# Shaping a minibinder against a filamentous hemagglutinin domain

The target was a filamentous hemagglutinin N-terminal domain-containing protein from Burkholderia, possibly just one domain of it.

Target sequence: IQTPNGLPQVNINKPGGSGVSVNTYNQFDVQKAGAILNNSATMVQTQLGGWINGNPNFGPNDVARIIVNQVNGPNPSQIRGALEIAGARAELVLANPSGIYLDGAGFINTSRAALTTGVPFYGADGSLAGYNVNRGLVTVAGAGLNASNLDQVDIISRAVQANAAIYA

Starting binder, 76 residues: SELMVKLMNYASALKKKGAGISQEDLDYFASRLTAKGPKTPEEVYEYLAGLLREKGFSEVAKKIKPVYKKFVKENQ

Modelled complex:
């Protein structure tokens, strides 16, 4: 769906008991204007999209600690703008075994980011237990990757090609 | 609702133009608008206008009326 100003918005799935919201995609791209992951049970103001309604998947006490974006399709993710977490600050995972291309990527309201070509696996309680990394390339090009406002950024891949600046 | 976000975004725009509305005021309005469950467009408008008047923003309350009327006309 889109914000009132036409920015892509994802109403993330309700988190499990461990605070992990798992969201699956065939394709996950972010254009220069950015995109929003809605982690708010209530109406909230976002930097990129203005005021938005609360996430309809959430009950009043739901909040994700970790938002996992698991891409299962054949194409790399093209991240050309900022990802904003609306509502409570959270950790962000983008997992795409087909690759991740970062060109002007950034983050808003994100505590930690993991950019991985691994496939996430989970414990019995739904906690994020790790990644099975077999293939895929993480590329940083063009305008680079701005993670300077994060507590931590992880790039988890067997292959990384850095042709531009990474600000951490 | 769609009207709630339209009115809140309009109020935010007026804050940027110097209407004297604080961020704390906006957060209060958003919290109150969502607390009582679903509302019709008329109920949303009347409730927000009332909150604005209570906080001393009567001129802003007047300015949201055309936004509400445009919304109703466009969704007929």

The site lay in the target's loops. From the binder's first helix, Met4, Val5 and Met8 gathered around target Met43, while Met8, Asn9 and Ser12 met target Trp51. The second helix also lay against both target residues, and its Gln23 hydrogen-bonded to target Gln45.

All structures and binding outcomes here were predicted, not measured. Each round mutated the parent sequence, meaning the best design up to that point.

## The first helix near target Trp51

Round 1 changed serine 12 to threonine, alanine 13 to aspartate and glutamate 59 to aspartate, and was predicted to boost binding. Thr12 kept serine's hydrogen bond to target Trp51 while adding a methyl group, and positions 13 and 59 had no stable contact before or after. Binder Leu33 also replaced Ala30 against target Met43. No single mutation could be credited, and all three entered the parent sequence.

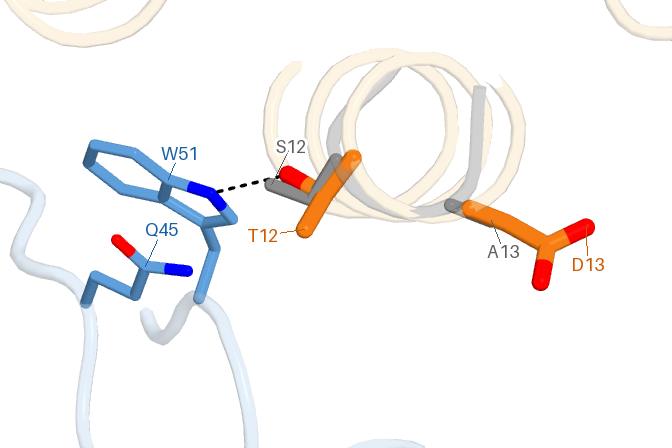
Serine 12 to threonine and alanine 13 to aspartate, with old side chains in gray, new ones in orange, and target Gln45 and Trp51 in blue. The close-ups each come from a single predicted structure, whose polar contacts are dashed; a bond that most other predictions lack is treated as absent in the text.

In round 2, alanine 11 to leucine was predicted to boost binding and was carried forward. Neither residue held a contact with the target, so the interface did not explain the gain. The larger side chain may have improved the binder's own packing.

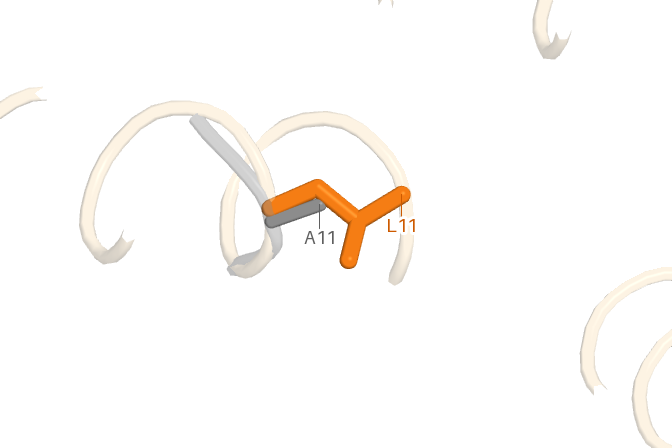
Alanine 11 to leucine, with no target residue close enough to show.

## The amino terminus and the second helix

Round 3 paired serine 1 to aspartate with leucine 33 to isoleucine, which was predicted to diminish binding. Ser1 had formed a backbone hydrogen bond to target Asn53, whereas Asp1 only grazed it. Isoleucine, which branches closer to the backbone, lost leucine's contact with target Met43. Either loss could have mattered, and the parent sequence stood.

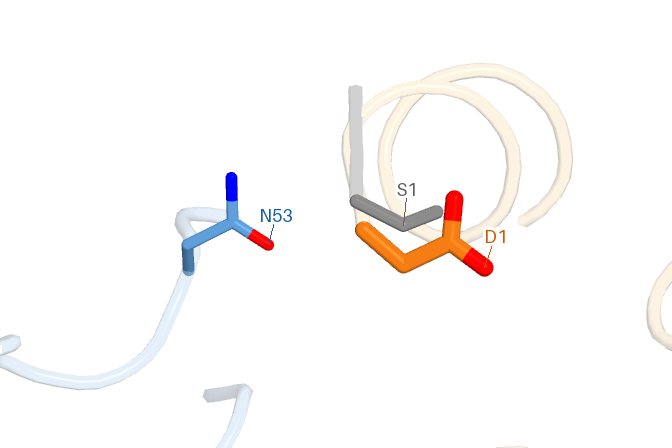
Serine 1 to aspartate, with target Asn53.

Aspartate 27 to tyrosine and leucine 33 to histidine, in round 4, were predicted to diminish binding and were dropped. Asp27 had only brushed target Trp51, while Tyr27 lay against target Val44, Gln45 and Trp51 and hydrogen-bonded to the Gln45 backbone. Binder Leu26 and Ala30 gained contacts too. However, the more polar His33 left target Met43, and binder Thr34 left target Thr42. These losses may have outweighed the added packing.

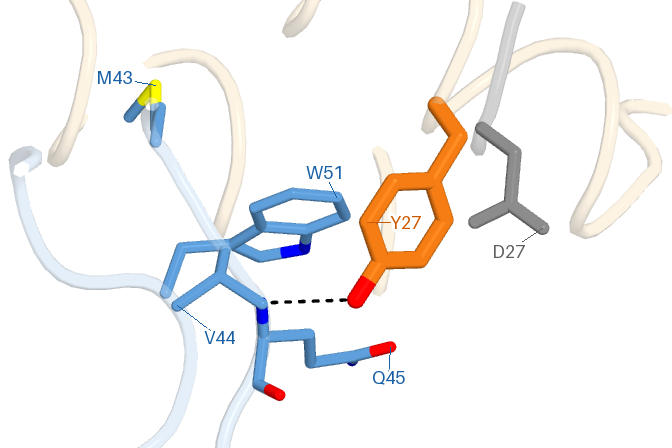
Aspartate 27 to tyrosine, with target Met43, Val44, Gln45 and Trp51.

## The first helix over target Met43

Round 5 combined valine 5 to tryptophan with aspartate 27 to tyrosine, and was predicted to diminish binding sharply. The compact Val5 had fitted among target Met43, Trp51, Ile52 and Asn53, but tryptophan reached only target Pro4 and Trp51. Tyr27 again added contacts. The indole may have been too bulky, although the tyrosine, never tested alone, could have shared the blame. Neither was kept.

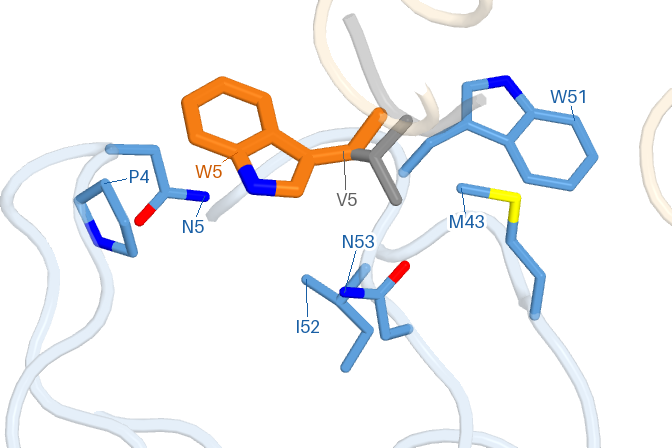
Valine 5 to tryptophan, with target Pro4, Met43, Trp51, Ile52 and Asn53.

With methionine 4 to leucine in round 6, predicted binding diminished, so methionine stayed. Both side chains touched target Met43, but binder Thr34 lost its contact with target Thr42. Branched leucine perhaps seated the binder differently than flexible methionine did.

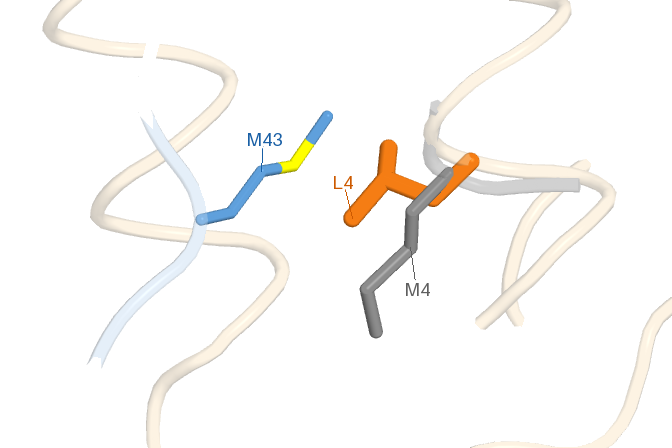
Methionine 4 to leucine, with target Met43.

## Hydrogen bonds to target Gln45 and Trp51

Round 7, glutamine 23 to asparagine, was predicted to diminish binding and was set aside. The hydrogen bond to target Gln45 disappeared. Asparagine carries the same amide on a chain one carbon shorter, which probably left it out of reach.

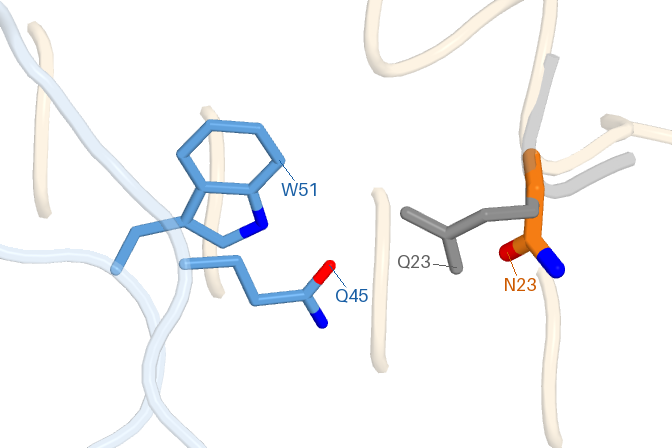
Glutamine 23 to asparagine, with target Gln45 and Trp51.

Round 8 changed asparagine 9 to tryptophan, leucine 33 to phenylalanine and threonine 34 to methionine, a set predicted to diminish binding greatly. Trp9 retained a hydrogen bond to the backbone of target Trp51, but exchanged packing against that residue for target Pro4, Asn5, Gly49 and Gly50. Phe33 and Met34 kept their predecessors' partners, target Met43 and Thr42. Position 9 was thus a plausible but unproven cause, and the set was discarded.

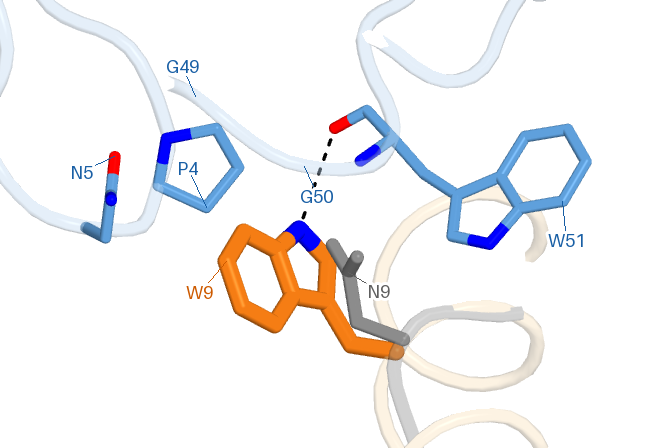
Asparagine 9 to tryptophan, with target Pro4, Asn5, Gly49, Gly50 and Trp51.

In round 9, asparagine 9 to tyrosine and threonine 12 to proline were predicted to diminish binding severely. The variant could not be placed reliably on the target and was not kept. Both original residues had hydrogen-bonded to target Trp51. Proline lacks threonine's hydroxyl and tends to break helices, so it may also have distorted this face of the binder.

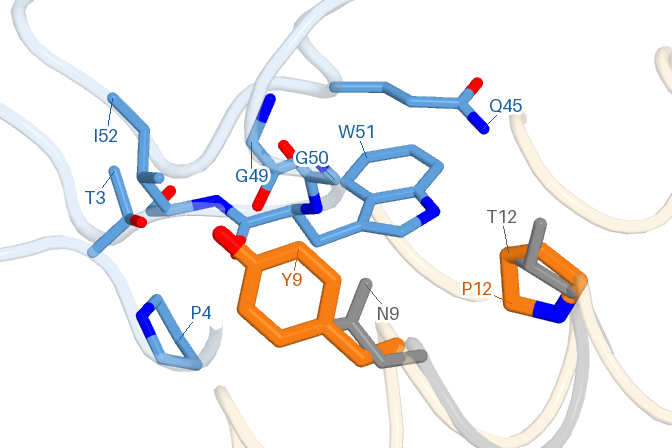
Asparagine 9 to tyrosine and threonine 12 to proline, overlaid on the parent's pose, with target Pro4, Gln45, Gly50, Trp51 and Ile52.

## The second helix near target Thr42

Round 10 changed serine 31 to aspartate and threonine 34 to isoleucine, and was predicted to boost binding greatly. Position 31 made no lasting contact in either form. Thr34 had rested against target Thr42 alone, whereas Ile34 covered target Met43 as well. Isoleucine keeps threonine's branching but swaps its hydroxyl for an ethyl group, which plausibly suited the nonpolar methionine. A contribution from Asp31 could not be excluded, and both joined the parent sequence.

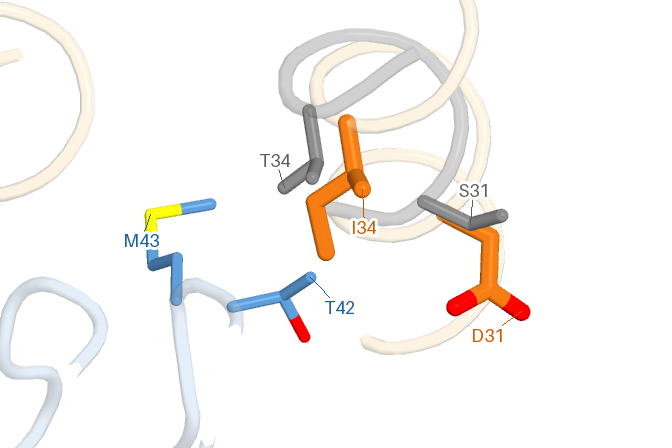
Threonine 34 to isoleucine and serine 31 to aspartate, with target Thr42 and Met43.

## Around target Met43, Gln45 and Trp51

Methionine 8 to glutamate, glutamine 23 to arginine and aspartate 27 to glutamate made up round 11, and were predicted to diminish binding steeply. No trustworthy bound arrangement emerged, and the parent sequence remained. Met8 had bridged target Met43 and Trp51, a nonpolar setting where a charge would probably be costly. Replacing Gln23 also put the bond to target Gln45 at risk.

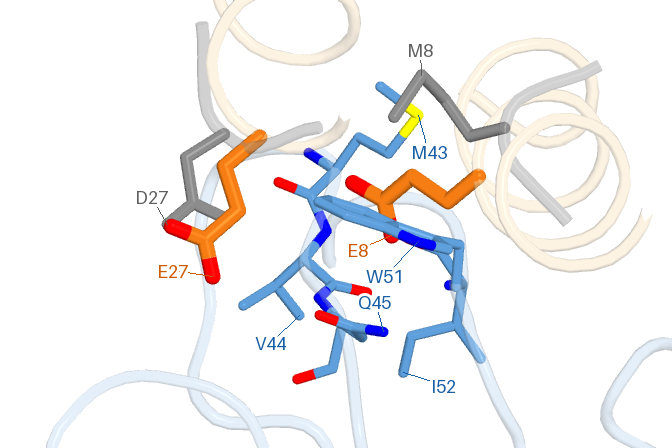
Methionine 8 to glutamate and aspartate 27 to glutamate, overlaid on the parent's pose, with target Met43, Val44, Gln45, Trp51 and Ile52.

Round 12 tested glutamine 23 to isoleucine, which was predicted to diminish binding strongly and was rejected. Isoleucine's side chain cannot hydrogen-bond, and it found no stable contact to replace the bond to target Gln45. Together with round 7, this suggested that the position needed both polarity and reach.

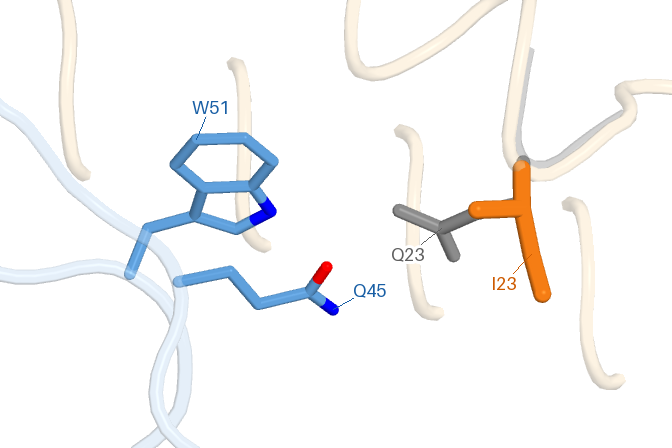
Glutamine 23 to isoleucine, with target Gln45 and Trp51.

In round 13, methionine 8 to tyrosine and threonine 12 to leucine were predicted to diminish binding greatly. The binder's placement became uncertain, and neither mutation was retained. A rigid ring may have fitted poorly between target Met43 and Trp51, while leucine had no hydroxyl to offer that tryptophan.

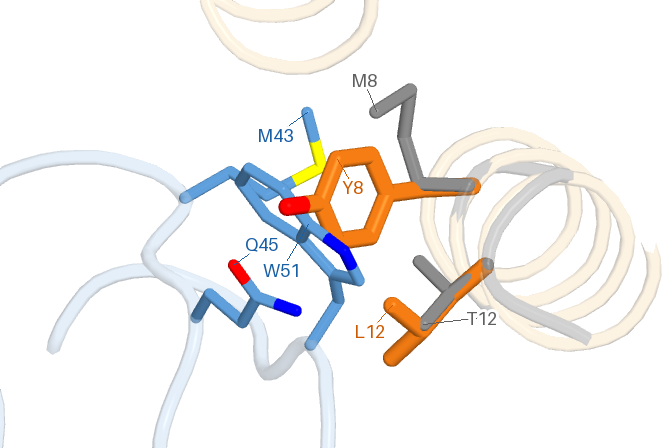
Methionine 8 to tyrosine and threonine 12 to leucine, overlaid on the parent's pose, with target Met43, Gln45 and Trp51.

Round 14 changed the binder's methionine 8 to leucine, glycine 50 to aspartate and lysine 70 to glutamate. Predicted binding diminished sharply, and the parent sequence stood. Leu8 still touched target Met43 and Trp51, and the other positions, in the third and fourth helices, had no stable target contact before or after. The contacts left the loss unexplained.

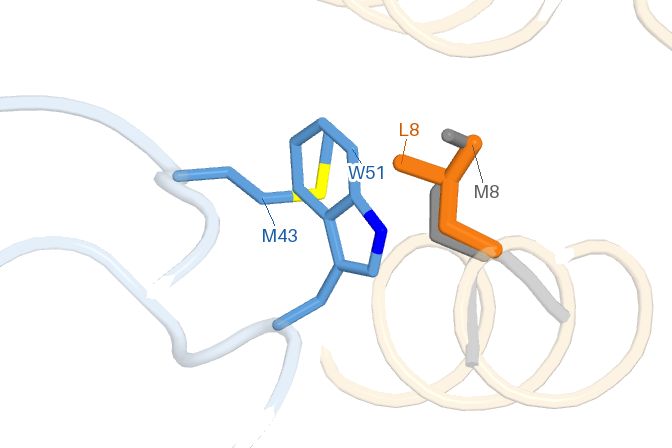
Methionine 8 to leucine, with target Met43 and Trp51.

## The rim of the interface and beyond

Round 15 isolated the binder's glycine 50 to aspartate, which was predicted to leave binding about the same and was not adopted. Neither residue engaged the target. The loss in round 14 therefore more likely came from Leu8 or Glu70, with Leu8 the natural suspect because it sat in the interface.

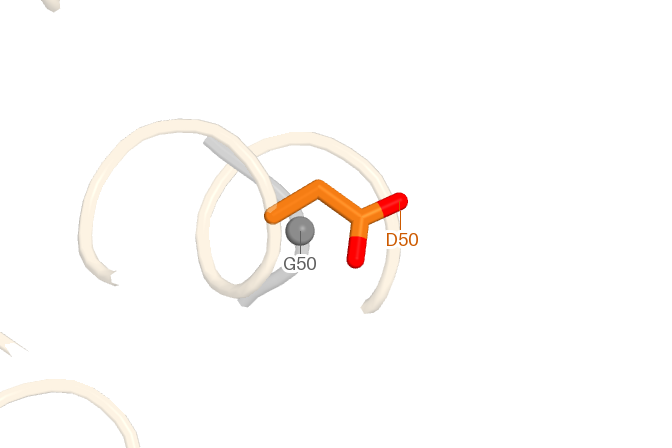
Binder glycine 50 to aspartate, with no target residue close enough to show.

In round 16, glutamate 2 to arginine and aspartate 27 to glutamate left predicted binding essentially unchanged. Position 2 only skimmed target Asn53 with either charge, and Glu27 gave up a marginal contact with target Trp51. Both positions seemed peripheral, and neither mutation was kept.

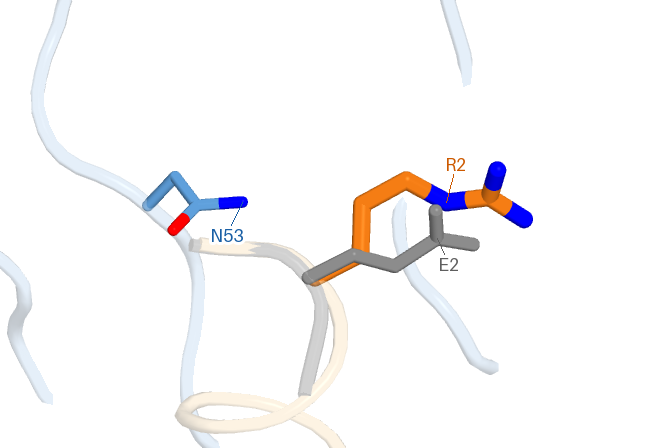
Glutamate 2 to arginine, with target Asn53.

## The whole interface

The best design came from round 10 and was predicted to bind far better than the start. It carried Leu11, Thr12, Asp13, Asp31, Ile34 and Asp59, and its interface was modelled with confidence.

Final sequence: SELMVKLMNYLTDLKKKGAGISQEDLDYFADRLIAKGPKTPEEVYEYLAGLLREKGFSDVAKKIKPVYKKFVKENQ

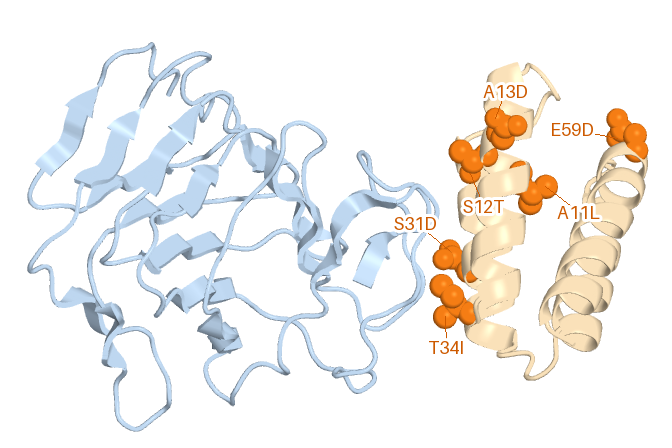
The final complex, with the target in pale blue, the binder in pale orange and side chains that differ from the start as orange spheres.

The predictions favored a binder that covered target Met43 and Trp51 with modestly sized nonpolar side chains: flexible methionines at 4 and 8, compact valine at 5, alanine at 30, and isoleucine at 34, which also reached target Thr42. Leucine was preferred at 11, despite making no stable target contact.

Around that patch, they favored hydrogen bonds from binder Asn9 and Thr12 to target Trp51, from Gln23 to target Gln45, and from the Ser1 backbone to target Asn53.

They disfavored leucine at 4 and a shorter or nonpolar residue at 23. On the less certain evidence of combined mutations, they also argued against large aromatics at 5, 9 or 27, replacing Met8 or Leu33, and removing the hydroxyl at 12.